# Side-chain swaps in a minibinder against an alphaproteobacterial low-complexity protein

The binder covered a surface of loops on its target, a low-complexity protein from Alphaproteobacteria. These loops presented tryptophan and phenylalanine rings, together with asparagines, a cluster of acidic side chains and several basic ones. The 67-residue binder met them mainly with its first two helices. All structures and outcomes here were computed, and none was confirmed by experiment.

Target sequence: MEMFKQQTPFDVTIIDSSGTFLGVMEFSTVSELCRHIRHNGLPEGQAFCLAGLDLRGGYLRQAQLAGADMTKCNLEGVCLSGADLTGANLEGANLNGCSLKNASLRGARLRRARLVGAGMWWADLEGTDLEEADLRHANLNGACIEGANMAGADLGAAALAWTDFEGTNLEGATLCDAYARGSFFRGADMRGADISGAFLDGADFRTAHLAGTRIDKADMRGVHVVSAQLRGTEGTPAVTPPVMAEHAERSAP

Starting binder: EVDKRDVFKLVKGLINLVIDEFDDETLNKMLDEAIDKVYEAFNKGKDEDAGKEIIEEVIERFREELQ

This is the structural model for those sequences.
Amino acid sequence: MEMFKQQTPFDVTIIDSSGTFLGVMEFSTVSELCRHIRHNGLPEGQAFCLAGLDLRGGYLRQAQLAGADMTKCNLEGVCLSGADLTGANLEGANLNGCSLKNASLRGARLRRARLVGAGMWWADLEGTDLEEADLRHANLNGACIEGANMAGADLGAAALAWTDFEGTNLEGATLCDAYARGSFFRGADMRGADISGAFLDGADFRTAHLAGTRIDKADMRGVHVVSAQLRGTEGTPAVTPPVMAEHAERSAP
Amino acid sequence: EVDKRDVFKLVKGLINLVIDEFDDETLNKMLDEAIDKVYEAFNKGKDEDAGKEIIEEVIERFREELQ
Repeated sequence: MEMFKQQTPFDVTIIDSSGTFLGVMEFSTVSELCRHIRHNGLPEGQAFCLAGLDLRGGYLRQAQLAGADMTKCNLEGVCLSGADLTGANLEGANLNGCSLKNASLRGARLRRARLVGAGMWWADLEGTDLEEADLRHANLNGACIEGANMAGADLGAAALAWTDFEGTNLEGATLCDAYARGSFFRGADMRGADISGAFLDGADFRTAHLAGTRIDKADMRGVHVVSAQLRGTEGTPAVTPPVMAEHAERSAP
Repeated sequence: EVDKRDVFKLVKGLINLVIDEFDDETLNKMLDEAIDKVYEAFNKGKDEDAGKEIIEEVIERFREELQ
């Protein structure tokens, strides 16, 4: 019981865009804090500093958390559906099992965040830093992850249907056994990534960098890829992709 | 050839307007069906407005299946 409660009363710092102290608010409960955040925006240039707080049991649907410092927060199981987390710092946060459905995380920092089993479908993760984040079993169906940094991230067994990874850095990432039907990997850097056992029906890898990518037992039916891209991949897919000849890619306008 | 990613963006944009009306399983089925239908229509030369009509028809059909 006690390990799931933030000690009360507690202070929340208000900071500027540089992280400089601007003021403090006191809250009696996590519930009171979360209600305040849901109902109140801060003036331009101000953000909540929630760093290190244990917010389990809180409810943050559609919360106004742009630019917030949430480093190392415990947000396990918290509802953040529809929240504005644009530019928020979530480095090292525990977001396991949280809901981020349709949340905006554009430009947020989630380096080494734990997102195991998080519900993130339709989330906007454009330009997000997810380096070495743990996303095993996360649901990212329909998410926009364009231009994100996911180097070394673990997406094992994640739901990735129709997920947009265009231009994403996936170097060294693990997507083992992921469910990635229809996903878009154009321009993605997947060098050294592991997609072994992934289900990739209809996924688009055109222009992706696949050198050193492990593809053992992947189901690549309907995948869009040119034969030259498969040079240097490792392993044998369970279902071989229908490859395109290299000259077919030259026919840009 | 029509870019399926552009189709996805159009479909997602319209389905997102009704995201709270349906459960996750239904939204996933709706997304799959709408993408397939719009992609086919665009390959036959239909324009974006026709694509929007198709998406709206798919959404309405799923609404009717709820009742």

Each variant was made from, and compared with, the best design up to that point, called the baseline.

## Lys4Glu + Arg5Tyr + Ala34Leu

The binder bearing Lys4Glu + Arg5Tyr + Ala34Leu was predicted to engage the target less tightly than the baseline did. In helix 1, Arg5 had formed salt bridges with the target's acidic cluster of Glu146, Asp164 and Glu166. Tyrosine replaced these with hydrogen bonds, probably a poor exchange for a complementary charge. Binder position 4 traded packing against target Trp162 for a hydrogen bond to His224, while the new Leu34 in helix 2 reached Trp162.

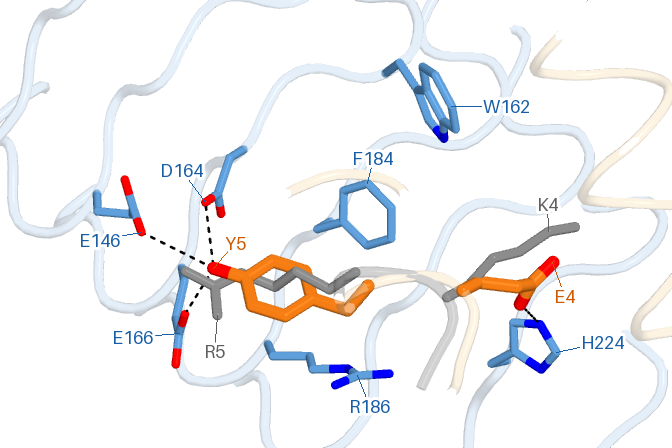
Arg5Tyr and Lys4Glu, with old side chains in gray and new ones in orange, beside target Glu146, Trp162, Asp164, Glu166 and His224 in blue. Here and below, any dashes link polar atoms that lie close in one sampled model; the discussion ignores those that don't recur across predictions.

## Arg5Lys + Leu14Glu + Asn28Asp

Arg5Lys + Leu14Glu + Asn28Asp strengthened predicted binding, and all three swaps were carried forward. The binder's Lys5 preserved the salt bridges to the acidic cluster, although Lys9 lost its bridge to target Glu146. In helix 2, Asn28 had only grazed target Asn141, whereas aspartate, a good acceptor, formed hydrogen bonds with both Asn141 and Trp121. These bonds plausibly helped, but the swap was not tested alone. Binder position 14 had no stable target contact before or after.

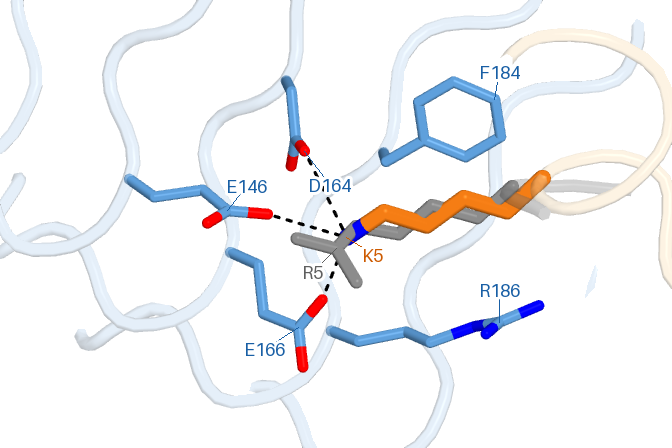
Arg5Lys beside target Glu146, Asp164, Glu166 and Phe184.

## Lys12Glu + Asp20Phe + Leu27Tyr

The set Lys12Glu + Asp20Phe + Leu27Tyr fell far short of the baseline in predicted binding. The variant could not be placed reliably on the target, so its contacts were unknown. In the baseline, Lys12 had lain against target Trp122 and donated a hydrogen bond to the Gly142 backbone, a role ill suited to glutamate. Binder Leu27 had rested on target Trp121, while Asp20 had only brushed target Arg61.

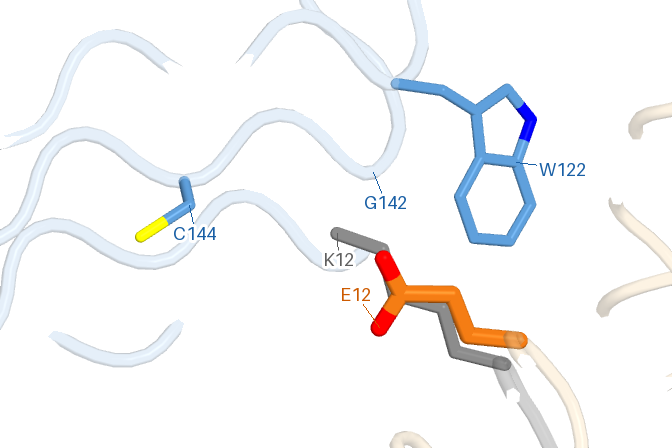
Lys12Glu with target Trp122, Gly142 and Cys144.

## Lys4Arg + Phe8Met + Lys12Trp

For Lys4Arg + Phe8Met + Lys12Trp, computed affinity was far lower than the baseline's. In helix 1, Met8 still met target Trp162 and Phe184, though perhaps less snugly than a flat aromatic ring had. Binder Trp12 stayed against target Trp122 but lacked lysine's hydrogen bond to Gly142. Position 4 made only glancing contacts with either side chain.

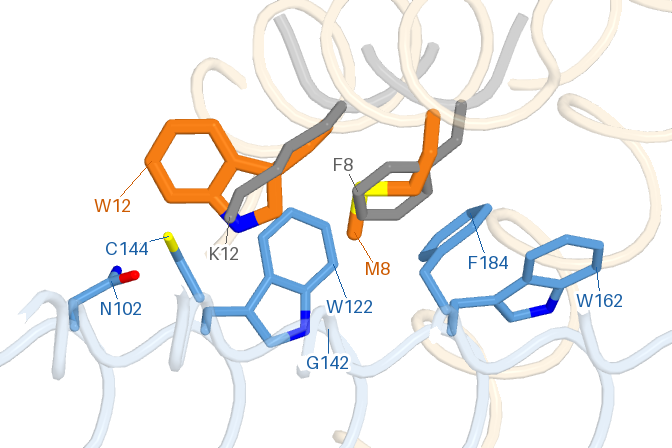
Phe8Met and Lys12Trp among target Trp122, Gly142, Trp162 and Phe184.

## Lys9Tyr + Asn16Asp + Glu56Arg

Lys9Tyr + Asn16Asp + Glu56Arg appeared to help modelled binding, and this variant became the baseline. In helix 1, Lys9 had lacked a stable partner, whereas tyrosine packed against target Asp164 and hydrogen-bonded to it. Binder Asp16 turned a marginal contact with target Trp122 into a hydrogen bond. Position 56, in helix 3, remained without a lasting contact. Elsewhere, binder Phe8 gained packing against target Trp122 and Lys12 lost its bond to target Gly142, suggesting that this bond was dispensable.

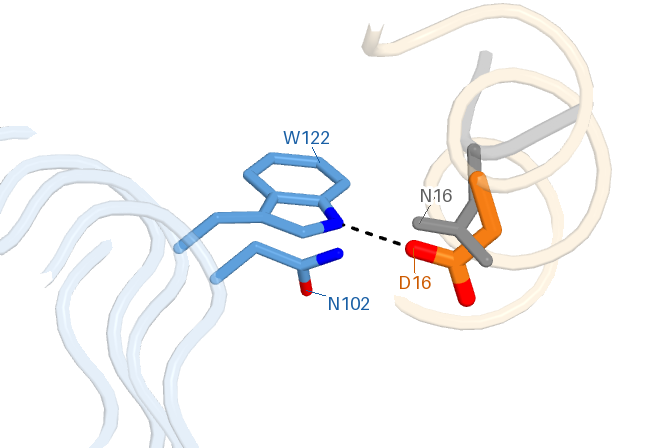
Asn16Asp beside target Asn102 and Trp122.

## Lys4Met + Asp28Ala + Lys46Tyr

Introduced into this binder, Lys4Met + Asp28Ala + Lys46Tyr was a setback for predicted binding. Alanine could not make Asp28's hydrogen bonds to target Trp121 and Asn141, a likely cost, and nearby binder Asp24 stopped packing against target Lys101 and Trp121. Met4 kept its contact with target Trp162 and added Phe184, evidently without compensating. Binder position 46, in a loop, had no regular target partner in either form.

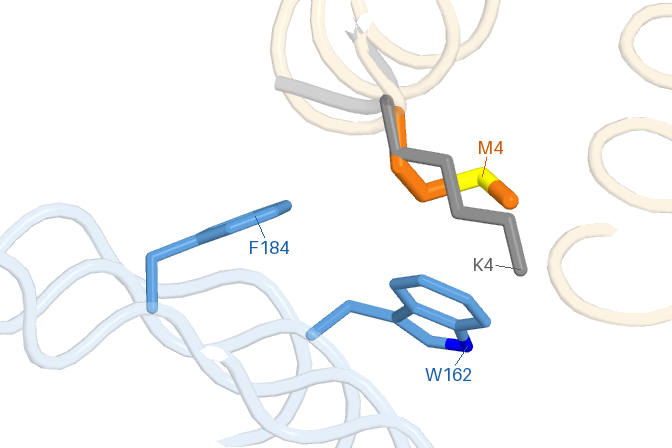
Lys4Met with target Trp162 and Phe184.

## Phe8Leu + Tyr9His + Ile35Trp

The binder carrying Phe8Leu + Tyr9His + Ile35Trp was expected to hold the target far less tightly than the baseline did. Phe8 had spanned target Trp122, Gly142, Trp162 and Phe184, but the smaller leucine reached only Trp162 and Phe184. Histidine, shorter than tyrosine, lost hold of target Asp164. Binder Trp35 lay against target Trp162 as isoleucine had, so the losses on helix 1 offered the readier explanation.

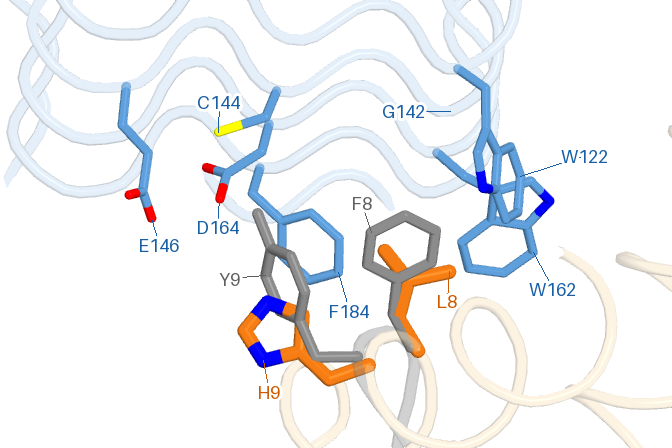
Phe8Leu and Tyr9His near target Trp122, Gly142, Trp162, Asp164 and Phe184.

## Phe8His + Ile19Pro + Leu31Tyr

Phe8His + Ile19Pro + Leu31Tyr greatly weakened computed binding. Late in helix 1, Ile19 had nestled among target Lys101, Asn102, Trp121 and Trp122. Proline kept none of this packing and, lacking a backbone amide hydrogen, may also have disturbed the helix. The more polar His8 no longer reached target Trp122, while Tyr31 retained leucine's contacts with target Trp122 and Trp162.

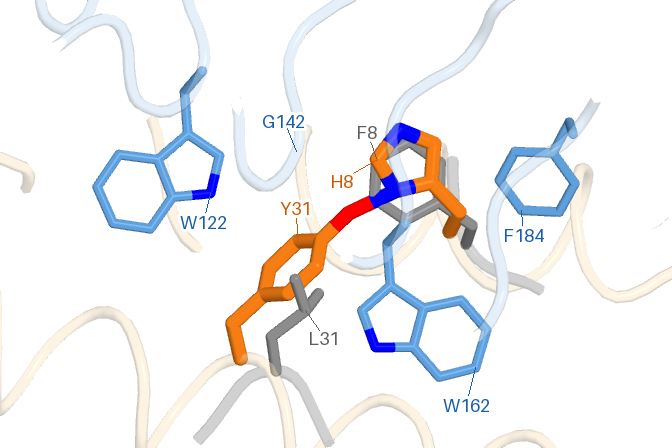
Phe8His and Leu31Tyr among target Trp122, Gly142, Trp162 and Phe184.

## Lys5Ala + Tyr9Phe + Asp23Asn

The combination Lys5Ala + Tyr9Phe + Asp23Asn underperformed the baseline by a wide margin in the prediction. Ala5 still touched target Phe184 but gave up the salt bridges to Glu146, Asp164 and Glu166. Without tyrosine's hydroxyl, Phe9 lost the hydrogen bond to target Asp164 and scarcely met it. The acidic cluster was thus deprived of both partners, probably the main cost. Binder Asn23, in a loop, gained only a faint contact with target Lys101.

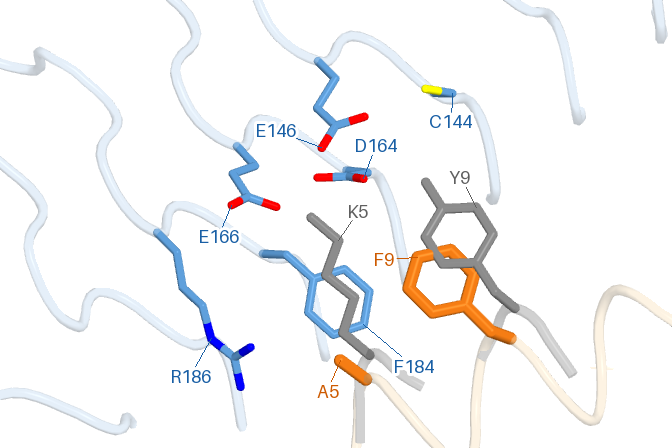
Lys5Ala and Tyr9Phe beside target Glu146, Asp164, Glu166 and Phe184.

## Ile15Val + Asp24Glu + Leu31Ser

The modelled affinity of Ile15Val + Asp24Glu + Leu31Ser was much lower than the baseline's. In helix 2, Leu31 had touched target Trp122 and Trp162, whereas the small, polar serine met only Trp162. The longer Glu24 exchanged a salt bridge with target Lys101 for a hydrogen bond to Asn139. Binder Val15 kept its packing against target Trp122, but Phe8 and Ile19 lost theirs, suggesting that poorer burial of this ring contributed.

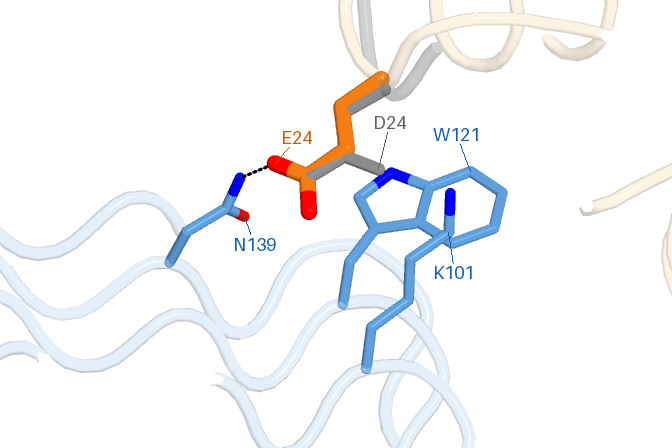
Asp24Glu with target Lys101, Trp121 and Asn139.

## Leu27Trp + Leu31Arg + Ile35Tyr

Leu27Trp + Leu31Arg + Ile35Tyr seemed to hurt predicted binding severely. No trustworthy bound arrangement emerged, leaving the cause uncertain. The original residues had formed an aliphatic strip along helix 2, facing target Trp121, Trp122 and Trp162. Larger rings and a positive charge may have fitted poorly there.

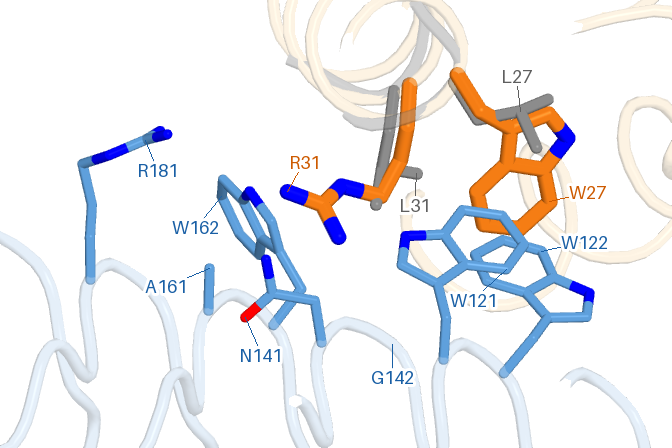
Leu31Arg and Leu27Trp, laid onto the earlier design's pose, near target Trp121, Trp122 and Trp162.

## Phe8His + Tyr9Asn + Leu31Phe

Once introduced, Phe8His + Tyr9Asn + Leu31Phe was a large setback for computed binding. Binder His8 hydrogen-bonded to the backbone of target Trp162, but of phenylalanine's broad packing it kept only Phe184. Asn9 lost contact with target Asp164, while Phe31 met the same target tryptophans as leucine had. The new hydrogen bond was apparently no substitute for what helix 1 had given up.

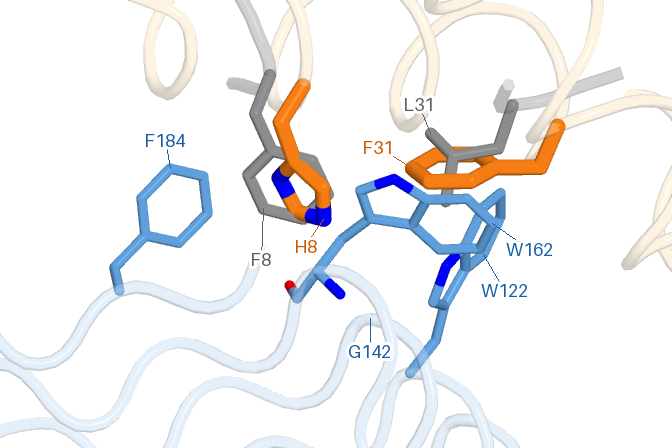
Phe8His and Leu31Phe beside target Trp122, Gly142, Trp162 and Phe184.

## Lys4Val + Ile19Leu + Asp23Leu

With Lys4Val + Ile19Leu + Asp23Leu, the binder was predicted to engage the target much less tightly than the baseline did. Leu19 retained target Trp121 but lost Lys101, Asn102 and Trp122, and binder Phe8 and Leu31 also parted from Trp122. Val4 still touched target Trp162, and position 23 remained without a stable partner. Since leucine and isoleucine are isomers, side-chain shape at position 19 may have mattered beyond hydrophobicity alone.

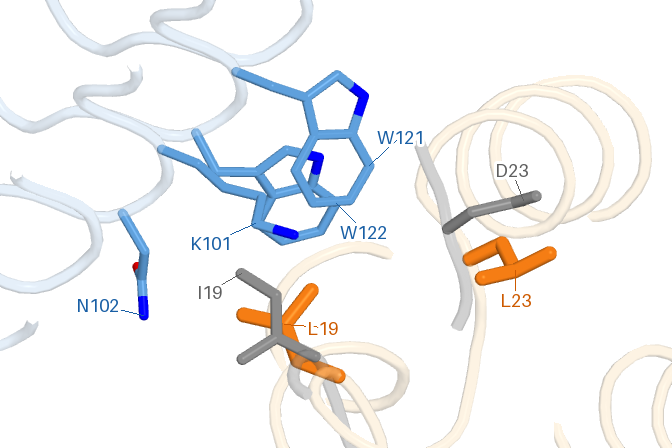
Ile19Leu and Asp23Leu with target Lys101, Asn102, Trp121 and Trp122.

## Tyr9Pro + Lys12Met + Asp32Ser

Tyr9Pro + Lys12Met + Asp32Ser sharply weakened modelled binding. The complex was too uncertain for new contacts to be read. In helix 2, Asp32 had made a hydrogen bond to target Trp162 and a salt bridge to Arg181, for which serine lacked the charge. Proline removed the tyrosine that had met target Asp164 and may have distorted helix 1, while methionine replaced the lysine lying against target Trp122.

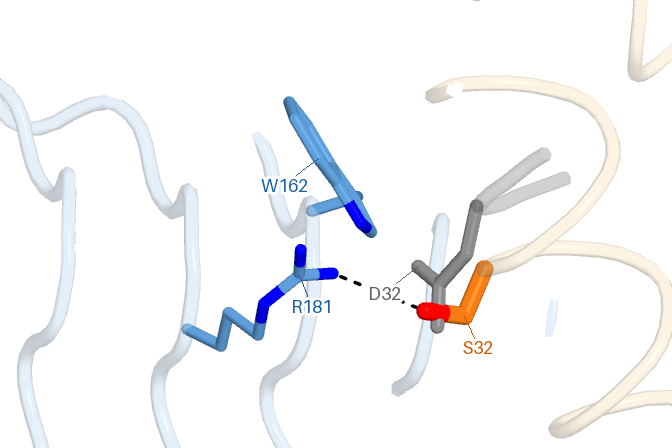
Asp32Ser beside target Trp162 and Arg181.

## Lys5Leu + Asp20Tyr + Asp28Trp

The set Lys5Leu + Asp20Tyr + Asp28Trp trailed the baseline in predicted binding. Leu5 kept target Phe184 but lost the bridges to the acidic cluster, and Tyr20 forfeited aspartate's salt bridge to target Arg61. Trp28 merely skimmed target Trp121 and Asn141, where aspartate had hydrogen-bonded. Binder Tyr9 and Lys12 gained packing against target Cys144, which apparently did not repay these polar losses.

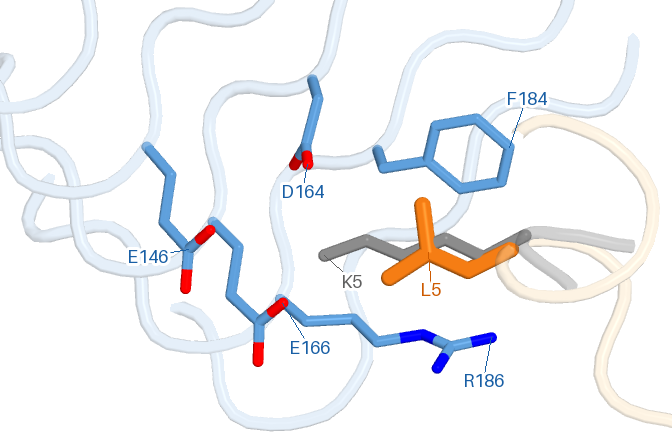
Lys5Leu near target Glu146, Asp164, Glu166 and Phe184.

## Phe8Leu + Ile19Thr + Asp28Lys

For Phe8Leu + Ile19Thr + Asp28Lys, expected affinity lay far below the baseline's. Leu8 packed only against target Trp162, and the smaller, polar Thr19 kept just light contact with target Lys101 and Asn102. Lys28, unable to accept hydrogen bonds through its charged amine, lost those to target Trp121 and Asn141. Any of these losses could have contributed.

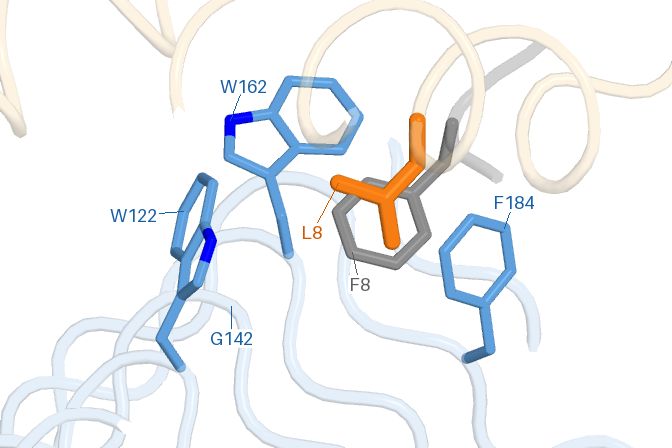
Phe8Leu among target Trp122, Gly142, Trp162 and Phe184.

## The resulting design and the target's preferences

The best design combined Arg5Lys + Leu14Glu + Asn28Asp with Lys9Tyr + Asn16Asp + Glu56Arg. Its predicted binding was far better than the starting binder's, and its interface was modelled with confidence.

Final binder: EVDKKDVFYLVKGEIDLVIDEFDDETLDKMLDEAIDKVYEAFNKGKDEDAGKEIIREVIERFREELQ

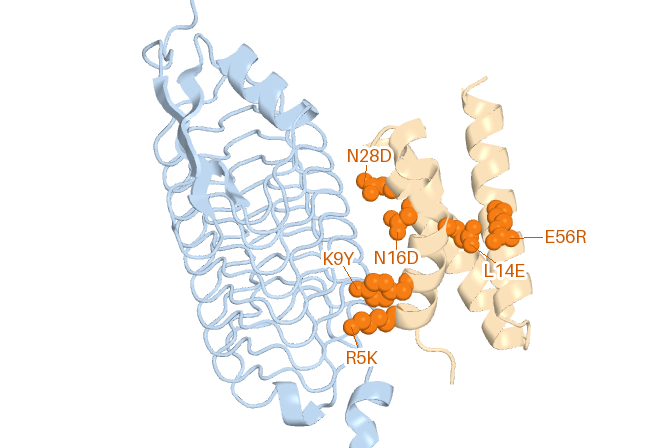
The whole final complex, with the target in pale blue, the binder in pale orange and side chains that differ from the start as orange spheres.

Because swaps always came in groups, the preferences of single positions remained inferences. The predictions favored closely fitted hydrophobic cover for the target's Trp121, Trp122, Trp162 and Phe184. The binder supplied it through Phe8, Ile15 and Ile19 on helix 1 and Leu27, Leu31 and Ile35 on helix 2, with the long chains of Lys4 and Lys12 alongside. Every variant that replaced the aromatic Phe8, the β-branched Ile19, Leu31 or Lys12 fared far worse.

Around this core, the predictions favored matched polar partners: a positive charge at binder position 5 for the acidic cluster, tyrosine at 9 for target Asp164, and aspartates at 16 and 28 to accept hydrogen bonds from target Trp122 and from Trp121 and Asn141, respectively. The best design also kept Asp3, Asp20, Asp24 and Asp32 paired with target Arg186, Arg61, Lys101 and Arg181. The predictions argued against removing these charges, placing proline in helix 1, crowding helix 2 with bulky residues, or treating one hydrophobic side chain as interchangeable with another.